# Changes to a minibinder against Penaeus thioredoxin domain-containing protein 17

The target was thioredoxin domain-containing protein 17 from Penaeus.

Target sequence: MVQKIAVEGFDAFVEAVEPFKASGKPVFVLFSGSKTSGGVSWCPDCVTAEPVVKGAVDKAAPEDAVFIYVGVGGRDFWKDPNCVFRTDARTKLKSVPTLMKYGTAQRLEEEQCAKADMVEMLFEDA

Starting binder sequence: SRTRRAFLKILRIFERIIALGMSFRSARSVASGQVIDFLAALRRAGRPALAAYYDREFKRFIERERRRLGA

Modelled complex:
Amino acid sequence: MVQKIAVEGFDAFVEAVEPFKASGKPVFVLFSGSKTSGGVSWCPDCVTAEPVVKGAVDKAAPEDAVFIYVGVGGRDFWKDPNCVFRTDARTKLKSVPTLMKYGTAQRLEEEQCAKADMVEMLFEDA
Amino acid sequence: SRTRRAFLKILRIFERIIALGMSFRSARSVASGQVIDFLAALRRAGRPALAAYYDREFKRFIERERRRLGA
Repeated sequence: MVQKIAVEGFDAFVEAVEPFKASGKPVFVLFSGSKTSGGVSWCPDCVTAEPVVKGAVDKAAPEDAVFIYVGVGGRDFWKDPNCVFRTDARTKLKSVPTLMKYGTAQRLEEEQCAKADMVEMLFEDA
Repeated sequence: SRTRRAFLKILRIFERIIALGMSFRSARSVASGQVIDFLAALRRAGRPALAAYYDREFKRFIERERRRLGA
């Protein structure tokens, strides 16, 4: 069963990945616009992608994988060009949603995250 | 060879993304991430000349696809 973690913000993201950095487990991270008080992300592409990605995790991700959902913050925080998710070497995000195989150059961005076949390809262990 | 098969798998990923109706830029972006990791693994294994060979092969493939797709 794939281990699933949900956190909010950059510091929580760093803490969430830290236990797995030397574990050898595949770590996948979905970065999404944070949910508003209504429980829905401010990011329409994220709303579309989230059920696709979450559905694909149980189907296609390796049994020993870790899946981490990260809310990147509110829209104004995300739009700031100095947003830490955009500038930090571990993330270097250009857009949300981004689905990343953490520690590698492999990622899907925006509408790619809503294509189940592409998400399953990312989860595939070659 | 195992190395050649891994490289061809990356090219097939590009082709699958195009077949899904995604743009040339989108397909190049995803395949490039795969190639970056592939080349890095060859360099860590002490095979930099082979990494340079596959870097050139990927660039040739992408240019052929760009022309074919009118991108």

All structures and binding effects here were predicted by computation, and none was measured.

## I13R

I13, in the binder's first helix, packed against the target's M121. With I13R, predicted binding came out much stronger than for the starting design. The arginine kept that packing, hydrogen-bonded to the M121 backbone and formed a salt bridge with target E124. Its long stem and charged tip probably suited a greasy spot bordered by acidic residues, outweighing contacts lost at binder M22 and Q34. This variant became the current lead.

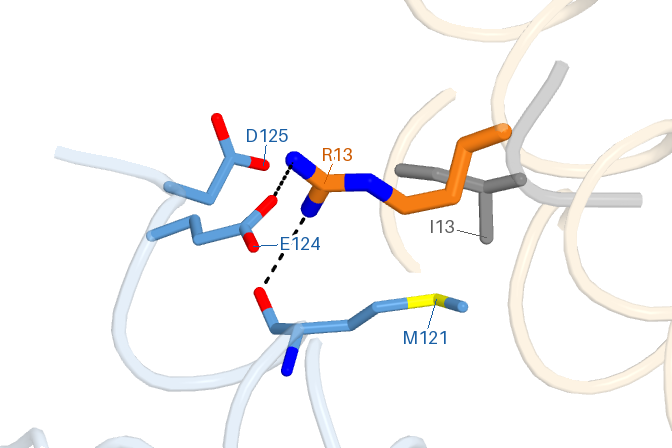
I13R beside target M121, E124 and D125, with the old side chain gray, the new one orange and target residues blue. Only one of the repeated predictions is pictured each time, with dashes for its possible hydrogen bonds; a bond that most other predictions lack is treated as absent in the text.

## S26Q+D37Y

In the binder's second helix, S26 hydrogen-bonded to target Q112 through both backbone and side chain. Binder D37 lay against target T104 and A105, hydrogen-bonding to Q106 and the A105 backbone. The pair of changes was predicted to be highly unfavorable, and no reliable bound arrangement emerged. Either larger side chain could have disrupted a close polar fit.

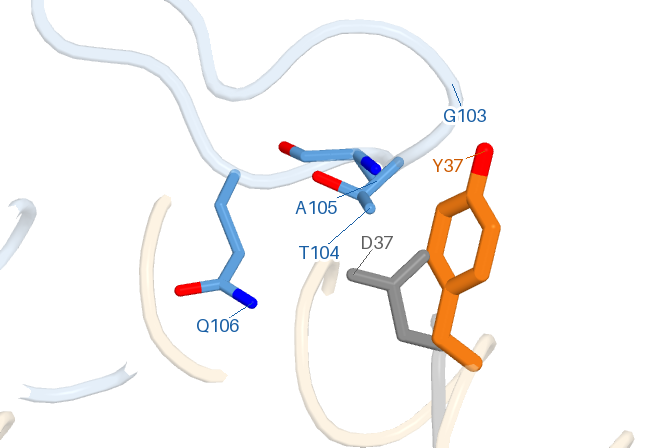
D37Y with target G103, T104, A105 and Q106.

## R16N

Binder R16, in the first helix, rested on target M121 and formed a salt bridge with E124. The prediction was that R16N may well bind far less tightly than the current lead. Its placement on the target was uncertain. Asparagine is short and neutral, so it probably could replace neither arginine's reach nor its charge.

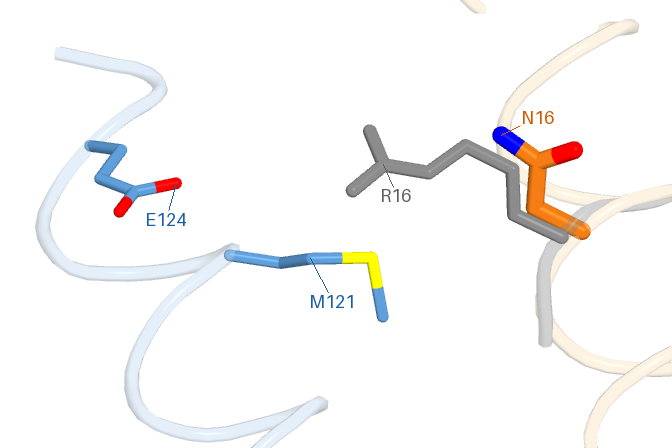
R16N with target M121 and E124.

## Q34D

Q34, in the binder's second helix, packed against target Q106. Modelled engagement with the target faded sharply with Q34D. The aspartate only grazed target Q106 and A126, and binder R13 lost its salt bridge to E124. A shorter, negative side chain was probably a poor match near the target's acidic tail.

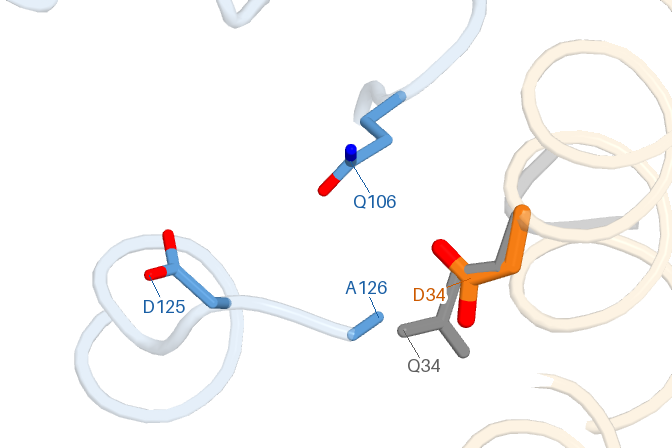
Q34D with target Q106, D125 and A126.

## R16T+S26A

Binder R16 contacted target M121 and E124, while binder S26 hydrogen-bonded to Q112. As a result of R16T+S26A, much predicted affinity was lost, and the complex could not be modelled with confidence. The changes removed a positive charge and the serine hydroxyl together. R16N suggested that losing the arginine might be enough, leaving the cost of S26A unknown.

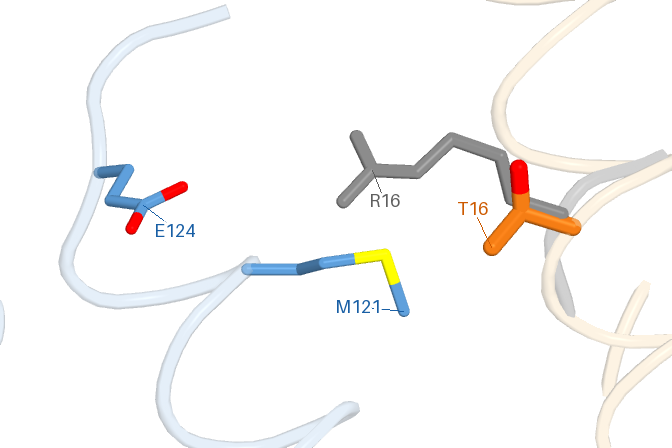
R16T with target M121 and E124.

## S29K

S29, in the binder's second helix, only brushed target Q112. The predicted interface for S29K was far poorer than that of the current lead, with no dependable binding position. The serine's slight contact did not explain this, though a long lysine may have lacked room.

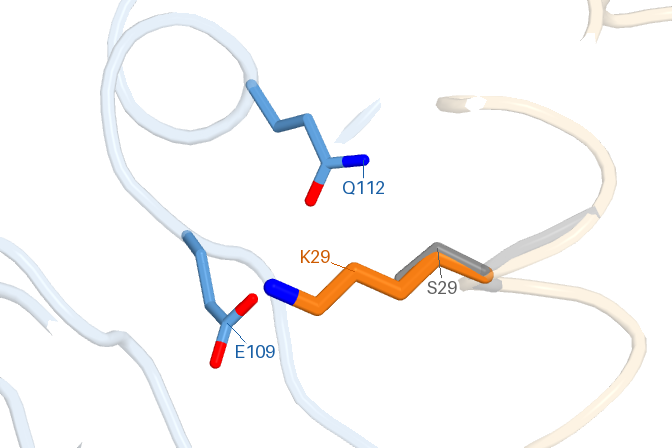
S29K, laid onto the earlier design's pose, with target E109 and Q112.

## M22Y

M22, in the loop between the binder's first two helices, leaned on target K115. With M22Y, predicted binding came out weaker than for the current lead. Yet the tyrosine packed against target K115, D117 and M118 and hydrogen-bonded to D117. These added contacts did not account for the decline, a reminder that touching more need not mean fitting better.

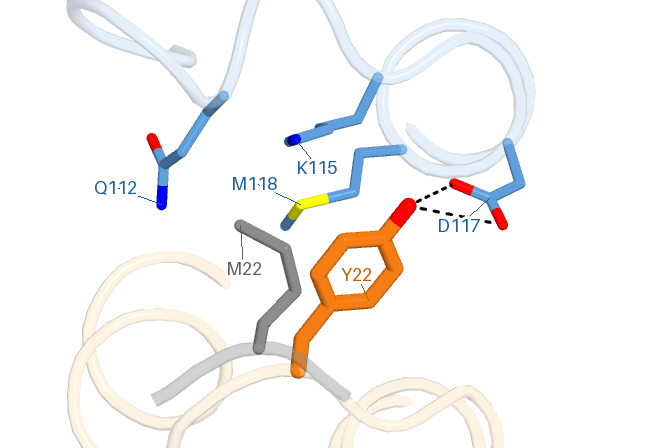
M22Y with target Q112, K115, D117 and M118.

## R13L

Binder R13 packed on target M121, hydrogen-bonded to its backbone and paired with E124. The computed effect of R13L was strongly unfavorable, and no convincing complex formed. Like the original isoleucine, leucine offered only hydrocarbon, supporting the inference that arginine's polar tip mattered.

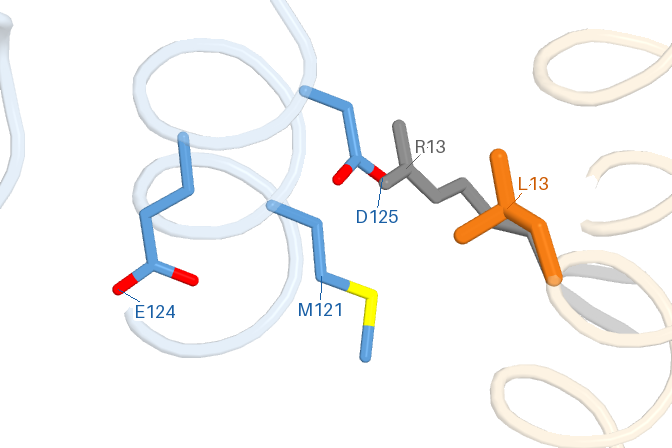
R13L with target M121, E124 and D125.

## M22E+R25K

Binder M22 lay against target K115, while R25, in the binder's second helix, had no lasting target contact. By prediction, M22E+R25K may well bind more tightly than the current lead. The glutamate packed on target K115 and M118 and formed a salt bridge with K115, whereas K25 still made no consistent contact. Charge pairing was a plausible reason, but this variant could not separate the two changes. Both joined I13R in the current lead.

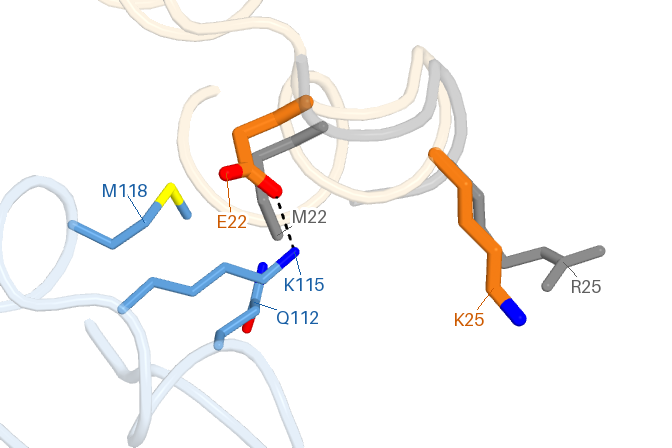
M22E+R25K with target Q112, K115 and M118.

## D37L

Binder D37 sat against target T104 and A105, with hydrogen bonds to the A105 backbone and Q106. Predicted engagement fell steeply with D37L, and the binder had no well-defined position. Leucine is close to aspartate in size but its side chain cannot hydrogen-bond, which suggested that this target loop needed a polar partner.

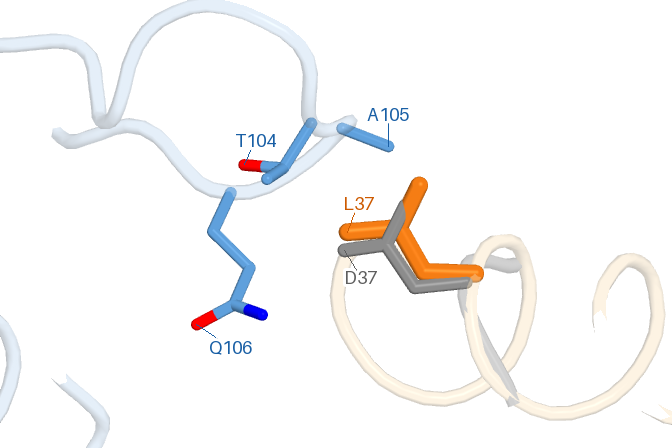
D37L, laid onto the earlier design's pose, with target T104, A105 and Q106.

## Q34Y

In the current lead, binder Q34 packed on target Q106 and hydrogen-bonded to D125. Q34Y brought a large gain in predicted affinity. The tyrosine packed against both Q106 and A126, the target's terminal residue. Binder K9, in the first helix, now touched A126 and hydrogen-bonded to the D125 and A126 backbones, although binder R13 gave up its M121 hydrogen bond and a salt bridge to D125.

The broad, uncharged ring may have helped settle the target's tail against the binder. Q34Y was carried forward with I13R, M22E and R25K.

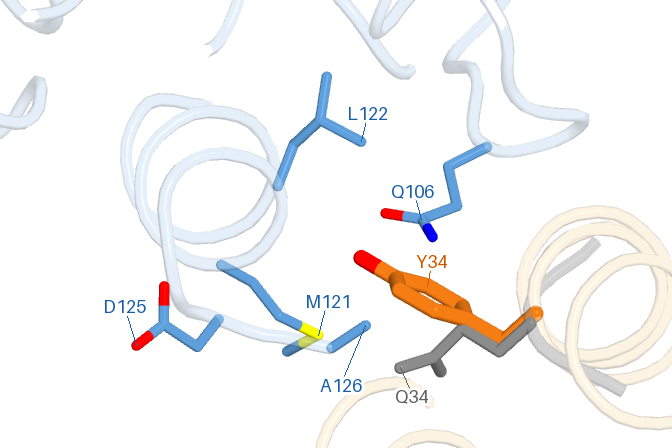
Q34Y with target Q106, M121, L122, D125 and A126.

## D37K

Binder D37 still gripped the target loop from T104 to Q106. The modelled interface for D37K was much worse than that of the current lead, and its geometry was unreliable. Lysine is longer, oppositely charged and unable to accept hydrogen bonds as aspartate does. Together with D37L, this pointed to a need for a compact acceptor.

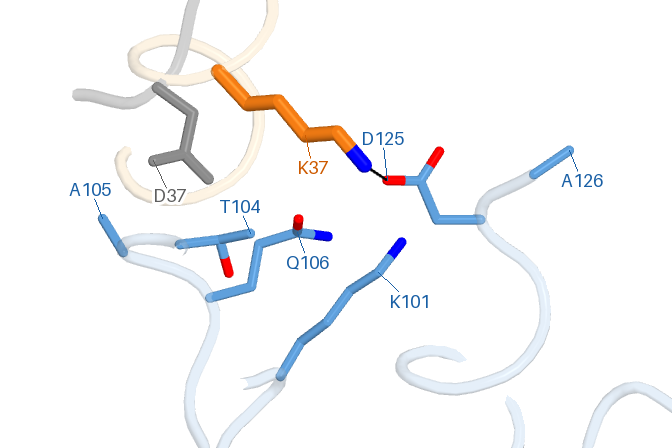
D37K with target K101, T104, A105, Q106, D125 and A126.

## E22M

Binder E22 packed on target K115 and M118 and formed a salt bridge with K115. With E22M, predicted binding came out about equal to the current lead, which kept its glutamate. Methionine packed on target Q112 and K115, and binder L20 picked up M118, while binder K9 and S26 each lost a hydrogen bond.

The salt bridge thus appeared dispensable here, perhaps offset by packing. Because K25 remained in place, this also cautioned against crediting the earlier M22E+R25K gain to glutamate alone.

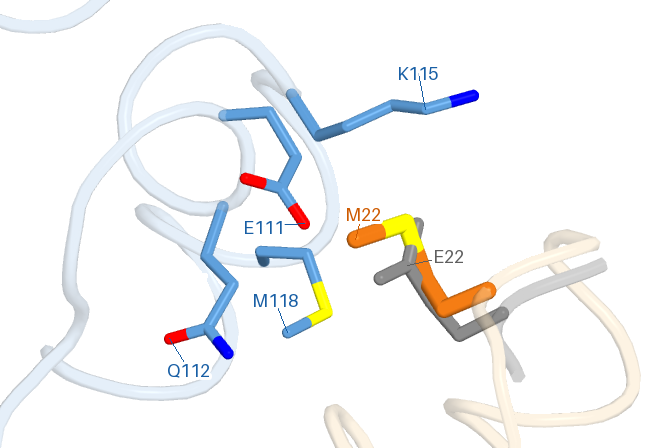
E22M with target E111, Q112, K115 and M118.

## R13Y+V30I

Binder R13 now packed on target M121 and A126, paired with E124 and hydrogen-bonded to the D125 backbone. V30, in the binder's second helix, rested on L108 in a target strand. The combination was computed to be unfavorable. Y13 kept M121 and made a hydrogen bond to E124, while I30 touched L108 and Q112. Binder K9 and S26 each lost a hydrogen bond. Losing the salt bridge was a plausible cause, but crowding by isoleucine could not be excluded.

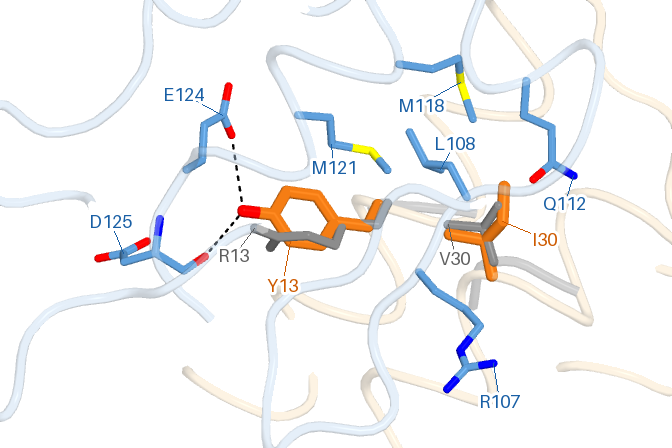
R13Y+V30I with target R107, L108, Q112, M118, M121, E124 and D125.

## E22R

Binder E22 lay on target K115 and M118, its charge complementing the lysine. The modelling suggested that E22R may well bind much less tightly than the current lead. Arginine kept the packing and formed a salt bridge with target D117, but put positive charge beside K115. Binder K9 lost its hydrogen bonds to the tail, and R13 lost its packing on M121. Since neutral methionine was tolerated, repulsion or bulk seemed likelier causes than the missing glutamate.

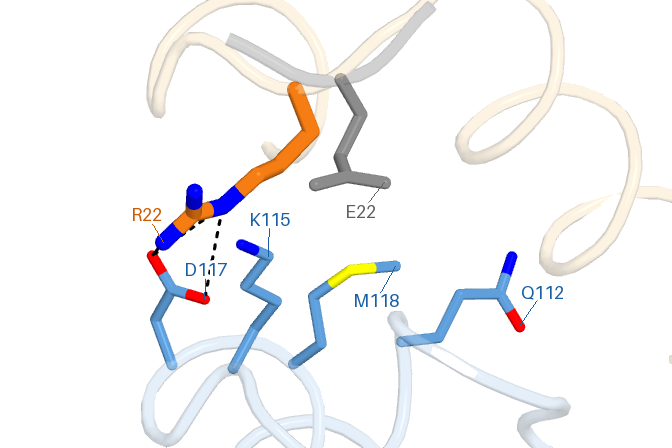
E22R with target Q112, K115, D117 and M118.

## I17Y

I17, in the binder's first helix, covered target M118 and M121. Predicted engagement remained about steady with I17Y, and the change was not kept. Tyrosine covered the same methionines, whose flexible side chains probably accommodated either shape. Binder R13 regained its hydrogen bond to the M121 backbone, while K9 lost part of its hold on the tail.

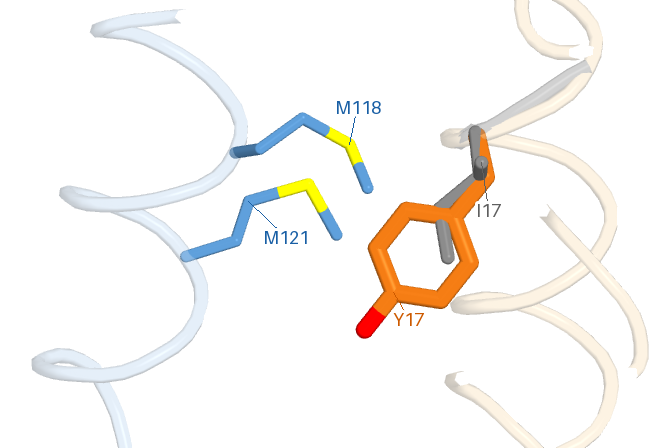
I17Y with target M118 and M121.

## Y34E+D37S

Binder Y34 packed against target Q106 and A126, and binder D37 held the loop from T104 to Q106. Y34E+D37S caused a large loss of predicted affinity. E34 scarcely reached target A105 and Q106, S37 only skimmed A105, and binder K9, R13 and S26 each lost a hydrogen bond. Either change could have been responsible, since an acid at 34 and other replacements at 37 had already fared poorly.

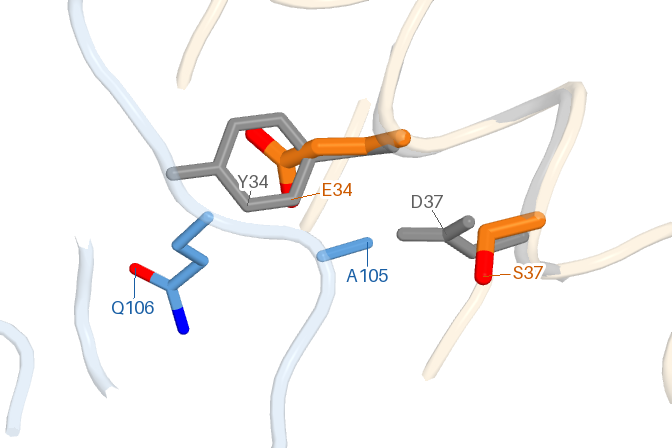
Y34E+D37S, with the old binder laid onto the new pose, beside target A105 and Q106.

## R13N

Binder R13 reached across target M121, E124, D125 and A126. The predicted interface for R13N was worse than that of the current lead. Asparagine retained only the M121 packing, while binder K9 lost its bond to D125 and Y34 lost contact with A126. Polarity alone seemed insufficient without arginine's length and charge.

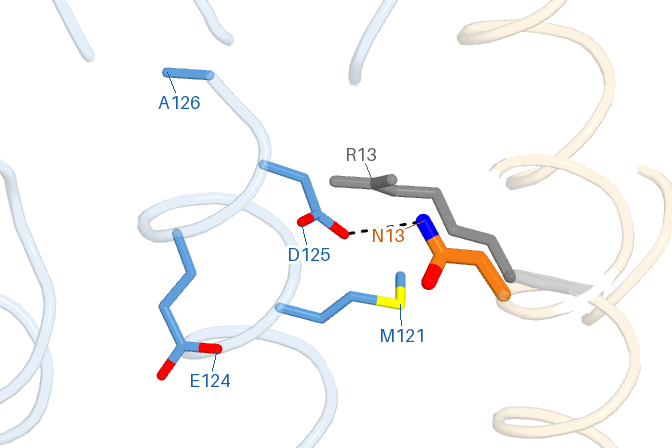
R13N with target M121, E124, D125 and A126.

## R16W

Binder R16 lay on target M121 and paired with E124. With R16W, predicted binding came out weaker than for the current lead. Tryptophan packed on target D117 and M121 but could not form the salt bridge. Binder R13 gained contacts with D125 and Y34 with M121, while K9 lost its hold on the tail. Extra packing apparently did not replace the charge, and arginine was retained.

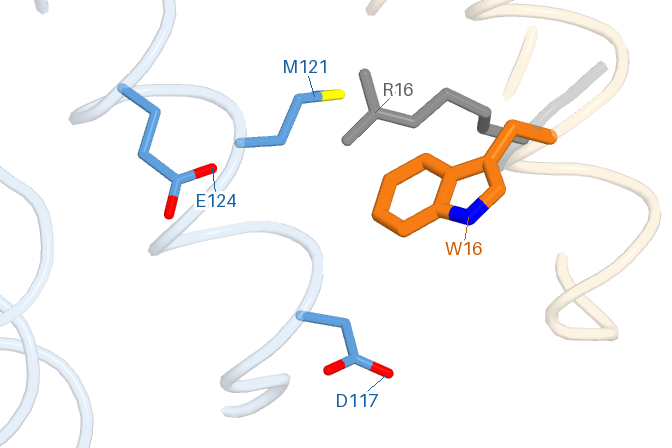
R16W with target D117, M121 and E124.

## The resulting design

The best design overall carried I13R+M22E+R25K+Q34Y. It had a confidently modelled interface and was predicted to bind far better than the starting design.

Final binder sequence: SRTRRAFLKILRRFERIIALGESFKSARSVASGYVIDFLAALRRAGRPALAAYYDREFKRFIERERRRLGA

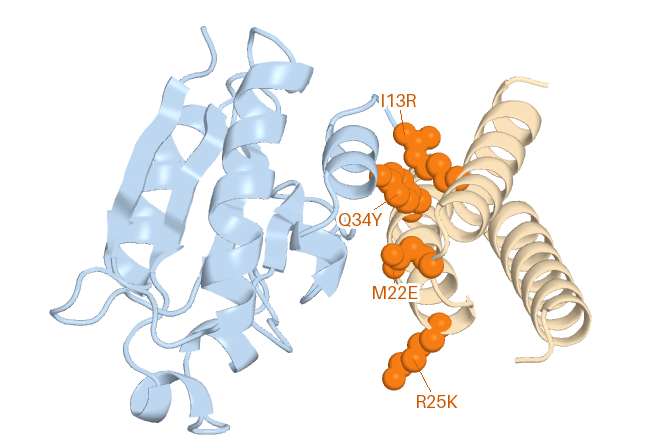
The whole final complex, with the target pale blue, the binder pale orange and side chains that differ from the start as orange spheres.

## What this target wants from a binder

Along the binder's first helix, the predictions favored arginines at 13 and 16, long enough to lie on target M121 and pair with E124. Every alternative tested at these positions fared worse. Binder K9 held the backbone of the target's tail and L20 touched D117, though neither was varied. At binder position 17, either isoleucine or tyrosine served to cover target M118 and M121.

Along the second helix, the predictions favored tyrosine at 34, between target Q106 and A126, and aspartate at 37, hydrogen-bonding to A105 and Q106. They also supported keeping serines at 26 and 29 near target Q112, although S26 was only changed in combinations. Binder V30 and I36 supplied nonpolar contacts to target L108 and A105. In the binder's loop, glutamate and methionine at 22 did about equally well beside target K115, and the contribution of K25 remained unresolved.

The predictions argued against neutral side chains at binder positions 13 and 16, arginine or tyrosine at 22, lysine at 29, an acid at 34 and any tested replacement of D37.